# Fitting an antibody to a DUF1905 domain-containing protein

This site on a DUF1905 domain-containing protein poses a mixed chemical problem. Aromatic side chains on its strands lie beside a loop carrying both charges, with more charged residues around a nearby helix. A binder has to cover nonpolar surface while compensating any polar groups it takes out of water.

Target sequence: MEETYRFTSELYRWSERASDTWYFVDVPAEESDEIRDRPRMPRGFGSIRVEATIGGTTWRTSIFPGRERYALPVKRAVREAEGVEPGEPVEVVIRTLD

Starting antibody Fv: VH: EVQLVESGGGLVQPGGSLRLSCAASGFTFSDYSMNWVRQAPGKGLEWVGQIRTKYDSYTTHYAESVKGRFTISRDDSKNSLYLQMNSLKTEDTAVYYCARLKMDQDDPMDYWGQGTTVTVSS VL: DIVMTQTPLSLSVTPGQPASISCKSSQSLVDSFGFTALNWVLQKPGQSPQRLIYELSNRDSGVPDRFSGSGSGTDFTLKISRVEAEDVGVYYCMQDYKTITFGQGTKLEIK

Predicted complex (target, then binder):
């Protein structure tokens, strides 16, 4: 029931909200469809718990359903540890935890 | 330890001006949008406005009640947030809080200063 | 501005009993990612405000699990499963969609 996905996506900044600035990488459309189509126990927010890896840093978080693709938030500690910046392609591994 | 310390409050007459400051420490100030929130005596919290980071070109946003009269600025080299208040009214009397309200999974806490008191009275 | 309406404005609760506070927004708080821009803030007597719940239902660090947030795009609820003396203060719902606005506050007292 755990699944592993490896992909490269651009890190981007999202600042549409008043109190939040977030940095995301999108899960590509095909991987997002596979994740969306698997049966899971219902959760109130549509998010999927994952273990994410960029470079040598692994952390637990959730991916969030966007309009067509899930989005993985990449927190400051990870960006600093791996030296990644918005606009850069980032290699990502996620493992679903449900 | 994250600290936010407001200063510059005082007594001022209606129509007057006052400038508030907020000194930040314990975090990378330039990475965070910063907010002013006020609380009139015996009343609830009211957001005053926000200034974003250099990555959003330092854009500002204001509550309608203060738009055109108040200006928020920041100086990232001094870790400081400012609120210039002009054309003050008695209804601007409040404790003014400096606040960092960003969510982050590594640092999910909000932070608020102790507040500085502005009294607008004849 | 988005108007946030809280009910009740005052709540007196026997220790150990549950409490529920409602908040209603004048428009949907669901953003383009499906996040819900609804937070709960507590101001204890004599203290600065401090957030309890962010993004509808997520507890901030150190917030006891007796606090839970829930809701839809416009109707929100904060529940305290068993009120304790340390829970006294004023609870605000706060939206952070494009601007920030607070509800009127709900004063929680122990009777």

All structures here are predicted, and the binding outcomes are computed from them rather than measured. Binder residues are marked heavy or light and numbered sequentially along each chain; unmarked residues belong to the target. Each variant is made from the working design, the best so far, and compared with it.

## The target loop and the aromatic patch

The first variant combines heavy T53Y and Q105W with light A37D and Y97W. Heavy Thr53 grazes Arg13, and heavy Gln105 grazes Thr61 and Lys75. Light Ala37 rests against Arg17, and light Tyr97 shares a backbone hydrogen bond with Ala18. Introducing these substitutions greatly decreases predicted affinity. No reliable pose emerges, so contacts cannot identify the cause.

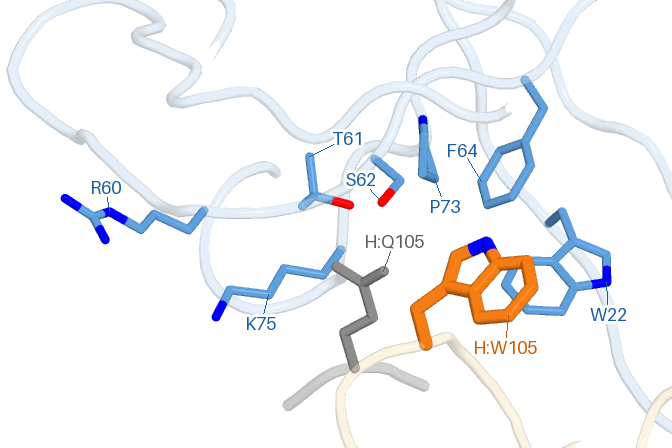
Heavy Q105W near Trp22, Thr61 and Lys75, with the old side chain gray, the new one orange and target residues blue. In every panel, a dashed line is a polar contact in that particular model; only those that persist from model to model count as bonds in the text.

The next joins heavy R52K to light F33Y, D96E and Y97R. Heavy Arg52 and light Tyr97 hydrogen-bond to the loop backbone, light Asp96 pairs with Arg17, and light Phe33 lies against Tyr12, Trp14, Phe24 and Ala71. Per the model, the set severely impairs recognition, and the starting design stays. The pose is again uncertain. A hydroxyl at light 33 might suit the nonpolar patch poorly, but its effect is not isolated.

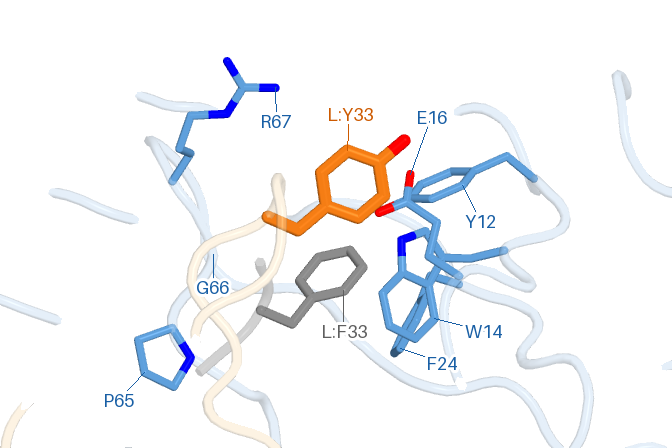
Light F33Y beside Tyr12, Trp14 and Phe24.

Heavy D56E and M103T come with light D31L. Heavy Asp56 engages Arg13 and Ser15, heavy Met103 lies against Asp20 and Trp22, and light Asp31 touches Trp14 and pairs with Arg17. Following these substitutions, the complex shows improved predicted binding, and this becomes the working design. Heavy Thr103 hydrogen-bonds to Arg17 and Asp20, light Leu31 covers Trp14 and Arg17, and heavy Glu56 keeps only Ser15. Both former salt bridges go, while heavy Asp31 gains one to Arg76. Leucine may suit the tryptophan ring better than a carboxylate does, though the credit cannot be divided.

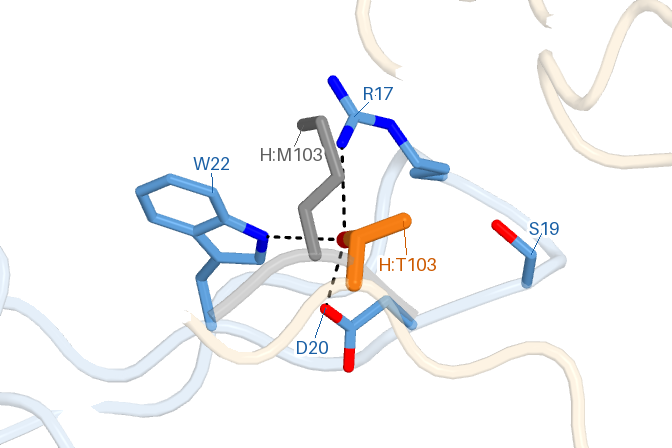
Heavy M103T among Arg17, Asp20 and Trp22.

Heavy E56D accompanies light F33W, E55Q and I100L. Heavy Glu56 bonds to Ser15, light Phe33 covers the aromatic patch, light Glu55 pairs with Arg17, and light Ile100 touches Ala18. The model says this combination weakens the interface. Heavy Asp56 regains Arg13, but light Gln55 offers Arg17 only a hydrogen bond, light Trp33 loses Gly66, and light Leu100 hardly reaches Ala18. Weaker charge pairing and looser packing may both contribute.

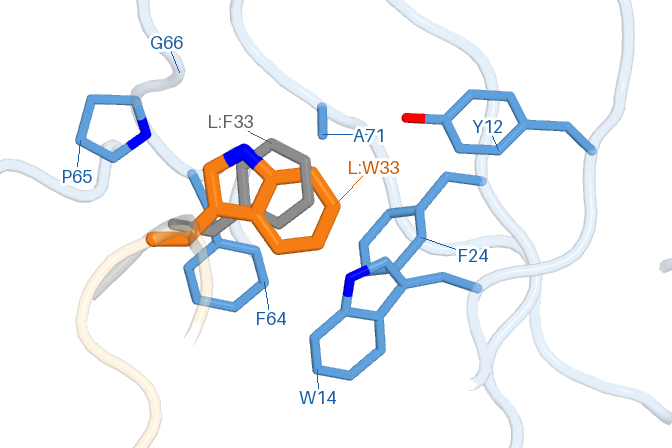
Light F33W against Trp14, Phe24, Phe64 and Gly66.

Heavy K102T is paired with light Y97R. Heavy Lys102 contacts Asp20 and the Thr21 backbone, close to positively charged Arg76; light Tyr97 now only skims Glu16. Introducing the pair increases predicted affinity, and both are carried forward. Heavy Thr102 still meets Asp20, while light Arg97 merely brushes the loop. Relief of repulsion from Arg76 is a plausible reason.

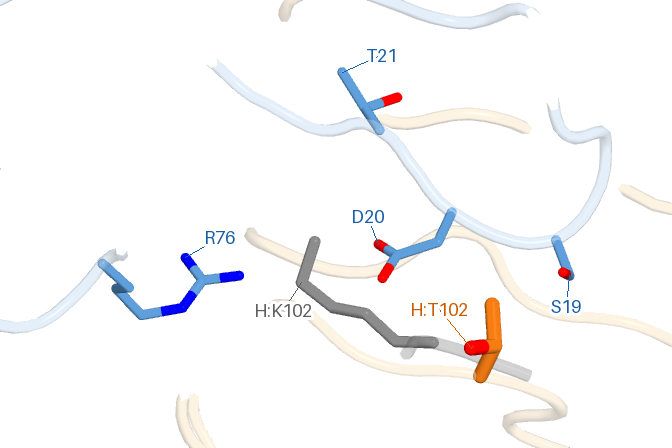
Heavy K102T near Asp20, Thr21 and Arg76.

## The helix and its neighbouring strands

Heavy Y55R and D106I alter separate contacts. Heavy Tyr55 leans on Arg13, while heavy Asp106 pairs with Lys75 and hydrogen-bonds to the backbone of Arg76 and Ala77. Per the model, the pair probably impairs recognition. Heavy Arg55 reaches Glu85 but sits near the like charge of Arg13, and heavy Ile106 scarcely meets Lys75. Aspartate can accept hydrogen bonds from exposed amides at the start of a helix, and losing that ability may be costly.

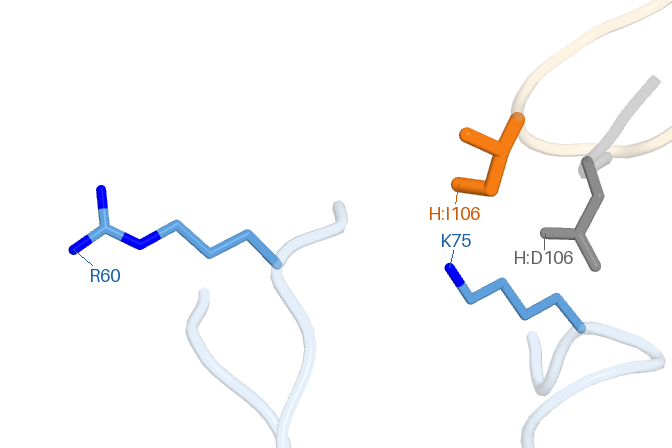
Heavy D106I near Arg60 and Lys75, with the old binder laid onto the new pose.

Heavy Y32F removes only a hydroxyl, from a ring resting against Arg76. Following this substitution, predicted binding improves, and the working design adopts it. Heavy Phe32 hardly contacts Arg76, but hydrogen bonds appear from heavy Thr102 to Asp20 and from the heavy Tyr55 backbone to Arg13, as other contacts lapse. The benefit may be indirect, since the local contacts do not explain it.

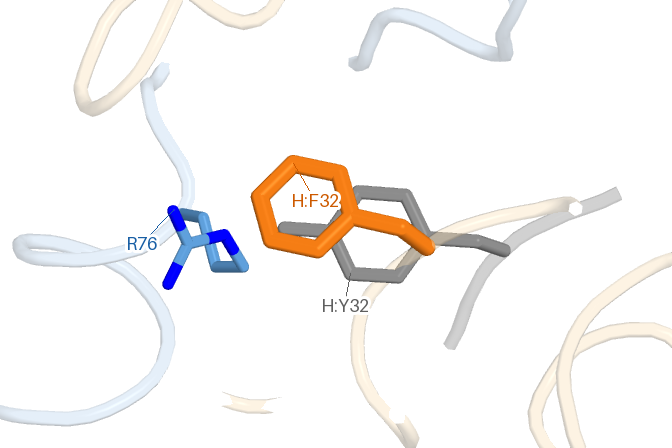
Heavy Y32F beside Arg76.

Heavy D31H, R52K and Q105L follow. Heavy Asp31 pairs with Arg76 but lies near Glu80, heavy Arg52 contacts Ala18, Asp20 and Thr21, and heavy Gln105 sits against Trp22, Pro73 and Lys75. The model says the interface is about as strong as before, so the working design stands. Heavy His31 still touches Arg76, heavy Leu105 keeps the same neighbours, and heavy Lys52 holds only Ala18. Heavy Asp106 loses its salt bridge. Small gains and losses may cancel.

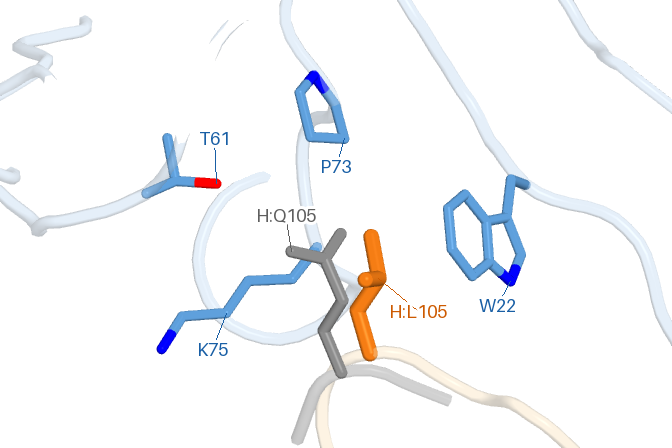
Heavy Q105L among Trp22, Pro73 and Lys75.

Heavy D106V comes with light L31Y. Heavy Asp106 engages Lys75 and the helix backbone, and light Leu31 touches Trp14, Glu16 and Arg17. Introducing both sharply decreases predicted affinity. Light Tyr31 adds a hydrogen bond to Arg17, but heavy Val106 retains only packing with Lys75. The lost bonds to the helix are a likely cause, although the bulkier tyrosine may contribute.

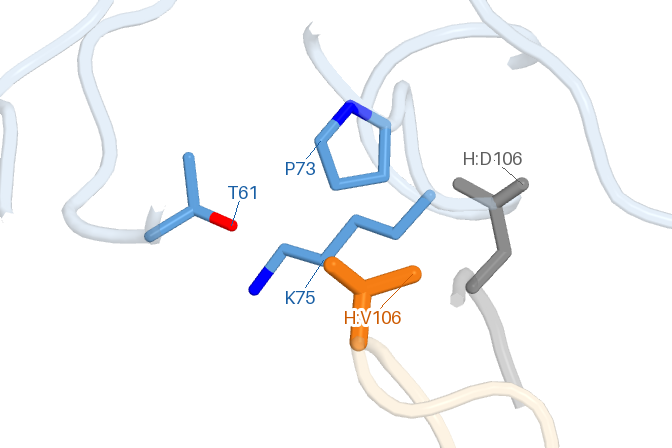
Heavy D106V near Thr61, Pro73 and Lys75, with the old binder laid onto the new pose.

Another variant combines heavy D31H, Y55P, Q105L and M109R. Heavy Asp31 pairs with Arg76, the heavy Tyr55 backbone bonds to Arg13, heavy Gln105 meets Trp22, Pro73 and Lys75, and heavy Met109 has no lasting target contact. Per the model, the set probably enhances recognition, and it becomes the working design. Heavy His31 hydrogen-bonds to Arg76 without putting negative charge near Glu80, and heavy Leu105 offers nonpolar surface to the same neighbours. Heavy Pro55 keeps the backbone bond, while heavy Arg109 finds no steady target partner. Because heavy D31H and Q105L bring no gain alongside heavy R52K, the difference may lie in keeping heavy Arg52, stiffening a loop with proline, or an indirect effect of heavy Arg109.

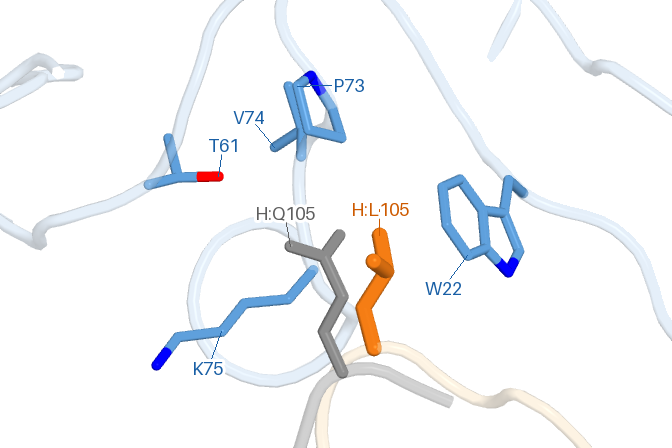
Heavy Q105L beside Trp22, Pro73, Val74 and Lys75.

## The light chain over the aromatic patch

Heavy T103L joins light F33L, A37L and K98R. Heavy Thr103 bonds to Arg17 and Asp20, light Phe33 spans the aromatic patch, and light Ala37 and light Lys98 graze Arg17 and Ala18 respectively. Following these substitutions, predicted binding is badly impaired. Light Leu33 keeps Phe24 and Ala71 but loses Trp14, Phe64 and Gly66, while heavy Leu103 and light Leu37 both press on Arg17. Reduced aromatic coverage or crowding at the arginine could be responsible.

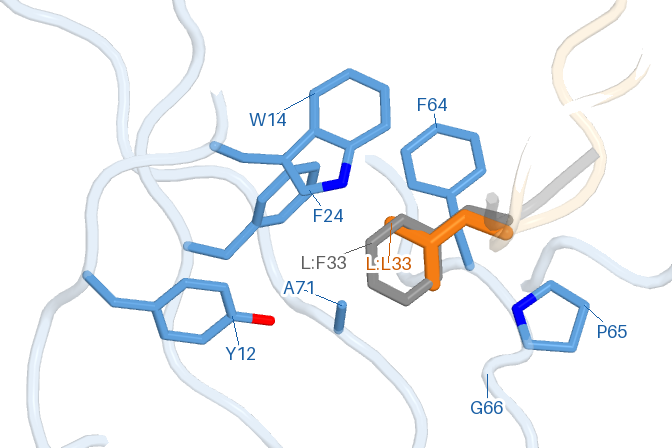
Light F33L among Trp14, Phe24, Phe64 and Ala71.

Heavy D106I is tried with light S32V and F35L. Heavy Asp106 bonds to the helix backbone, light Ser32 bonds to Trp14 and Glu16, and light Phe35 nestles against Trp14, Trp22 and Phe64. The model says these changes greatly weaken the interface. It yields no dependable pose, so lost hydrogen bonds and ring packing remain conjecture.

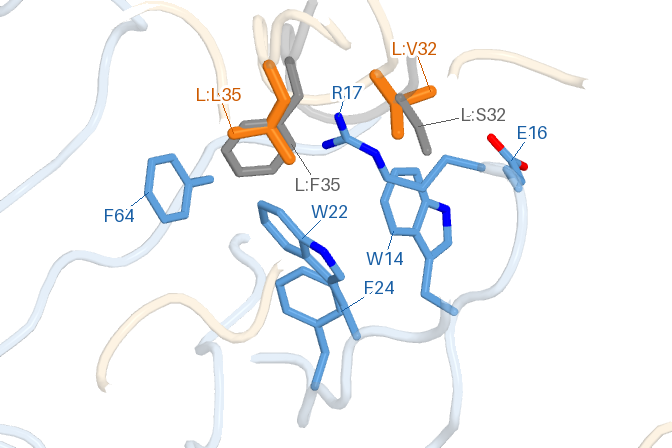
Light F35L and S32V near Trp14, Glu16, Trp22 and Phe64.

## Polar contacts along the loop and helix

Heavy R52K and E56D with light D96E preserve every charge. Heavy Arg52 contacts Ala18, Asp20 and Thr21, heavy Glu56 bonds to Thr21, and light Asp96 engages Arg17, Ala18 and Ser19. Introducing them leaves predicted affinity about unchanged, and they are not retained. Light Glu96 loses the Arg17 salt bridge and heavy Lys52 keeps only Ala18, but heavy Asp56 pairs with Arg13, perhaps compensating.

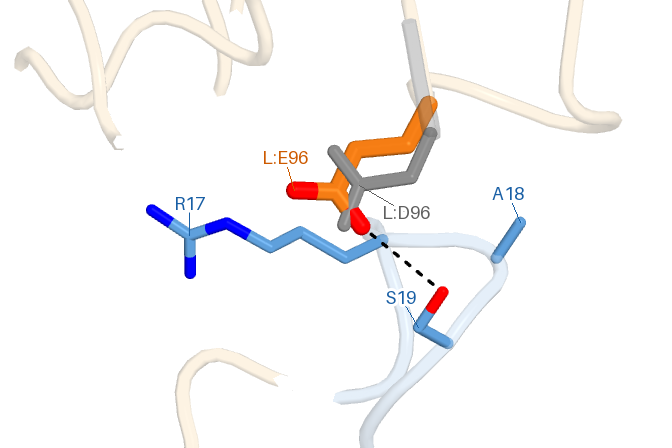
Light D96E beside Arg17, Ala18 and Ser19.

Heavy R52K is next combined with heavy L101I. Heavy Arg52 has the same loop contacts, and heavy Leu101 skims Ser19. Per the model, recognition probably stays intact, and the working design is kept. Heavy Lys52 holds the Ala18 backbone, and heavy Ile101 remains peripheral. The arginine's additional contacts therefore seem dispensable here.

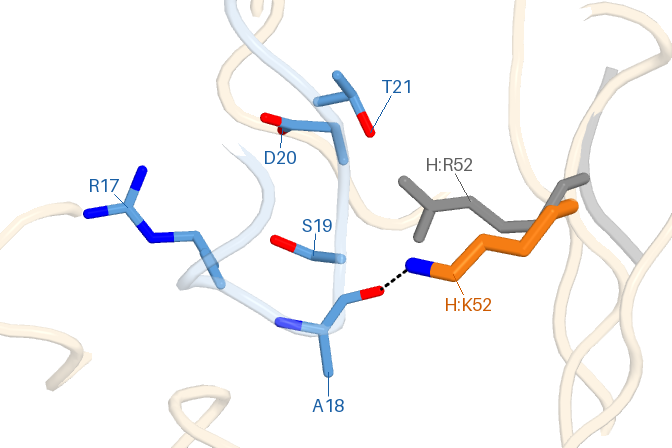
Heavy R52K near Ala18, Asp20 and Thr21.

Heavy T103L alone replaces the side chain that hydrogen-bonds to Arg17 and Asp20. Following this substitution, predicted binding is essentially unchanged, and threonine stays. Heavy Leu103 rests against Arg17 and preserves the backbone bonds to Asp20 and Trp22, which may matter more than the hydroxyl. The earlier large loss involving heavy T103L thus probably depends on its light-chain partners.

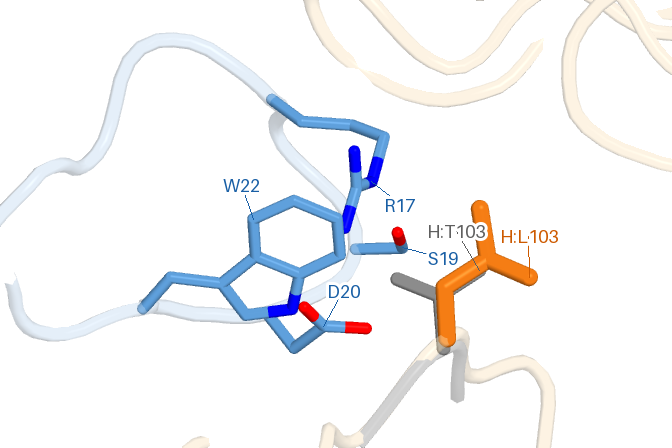
Heavy T103L among Arg17, Asp20 and Trp22.

Heavy T102A and D104G accompany light E55K. Heavy Thr102 and the heavy Asp104 backbone bond to Asp20, heavy Asp104 pairs with Arg76, and light Glu55 pairs with Arg17. The model says this set weakens the interface substantially. All those polar contacts disappear, leaving heavy Ala102 against Asp20 and light Lys55 against Trp22. Lost charge complementarity is a likely reason, possibly compounded by glycine's flexibility.

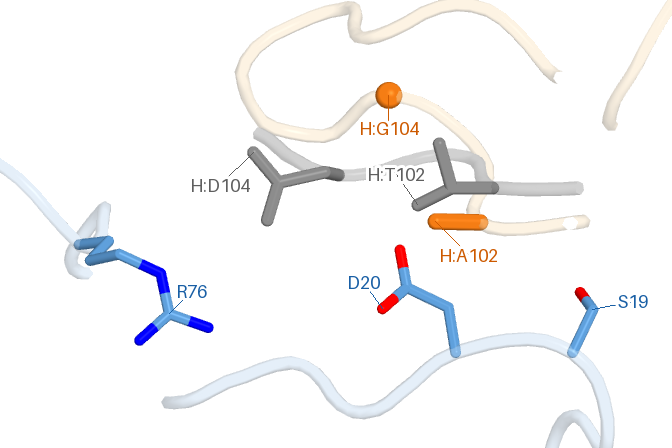
Heavy D104G and T102A near Ser19, Asp20 and Arg76.

Heavy P55Q and D106Q replace a proline whose backbone bonds to Arg13 and an aspartate bonded to the helix backbone. Introducing the glutamines decreases predicted affinity. Heavy Gln55 bonds to Tyr23 and Glu85, and heavy Gln106 turns to Thr61, while heavy Asp104 loses its Arg76 salt bridge. The new hydrogen bonds apparently do not make up for those given up.

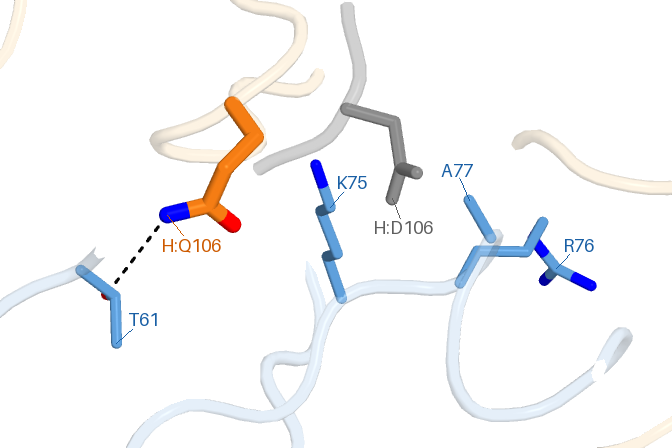
Heavy D106Q near Thr61, Lys75, Arg76 and Ala77.

## The whole interface

The best design overall is the variant that introduces heavy D31H, Y55P, Q105L and M109R. It also carries heavy Y32F, D56E, K102T and M103T and light D31L and Y97R. Its interface is confidently modelled, and its predicted binding is far better than that of the starting design.

Final sequence: VH: EVQLVESGGGLVQPGGSLRLSCAASGFTFSHFSMNWVRQAPGKGLEWVGQIRTKPESYTTHYAESVKGRFTISRDDSKNSLYLQMNSLKTEDTAVYYCARLTTDLDDPRDYWGQGTTVTVSS VL: DIVMTQTPLSLSVTPGQPASISCKSSQSLVLSFGFTALNWVLQKPGQSPQRLIYELSNRDSGVPDRFSGSGSGTDFTLKISRVEAEDVGVYYCMQDRKTITFGQGTKLEIK

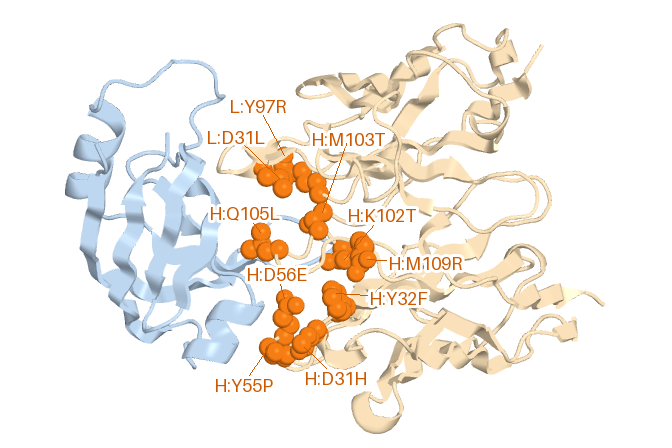
The final complex, with the target pale blue, the binder pale orange and side chains that differ from the start as orange spheres.

The predictions favor phenylalanines at light 33 and 35 over Trp14, Trp22, Phe24 and Phe64, with light Leu31 and the hydrogen-bonding light Ser32 alongside. At the loop, they favor acidic residues at light 55 and 96 near Arg17, a small neutral threonine at heavy 102, and backbone hydrogen bonds from heavy 103. Heavy 103 accepts threonine or leucine, and heavy 52 accepts arginine or lysine.

Near the helix, they favor heavy Asp104 opposite Arg76 and heavy Asp106 against the backbone of Arg76 and Ala77, with heavy His31, Phe32 and Leu105 nearby. Heavy Y32F is the only gain traced to a single substitution.

Every variant that replaces heavy Asp106, light Phe33 or light Glu55 is predicted to bind less well, though always in company with other substitutions. The changes to avoid are therefore those that give up the bonds to the helix backbone, alter the rings on the aromatic patch, or remove the negative charge at light 55.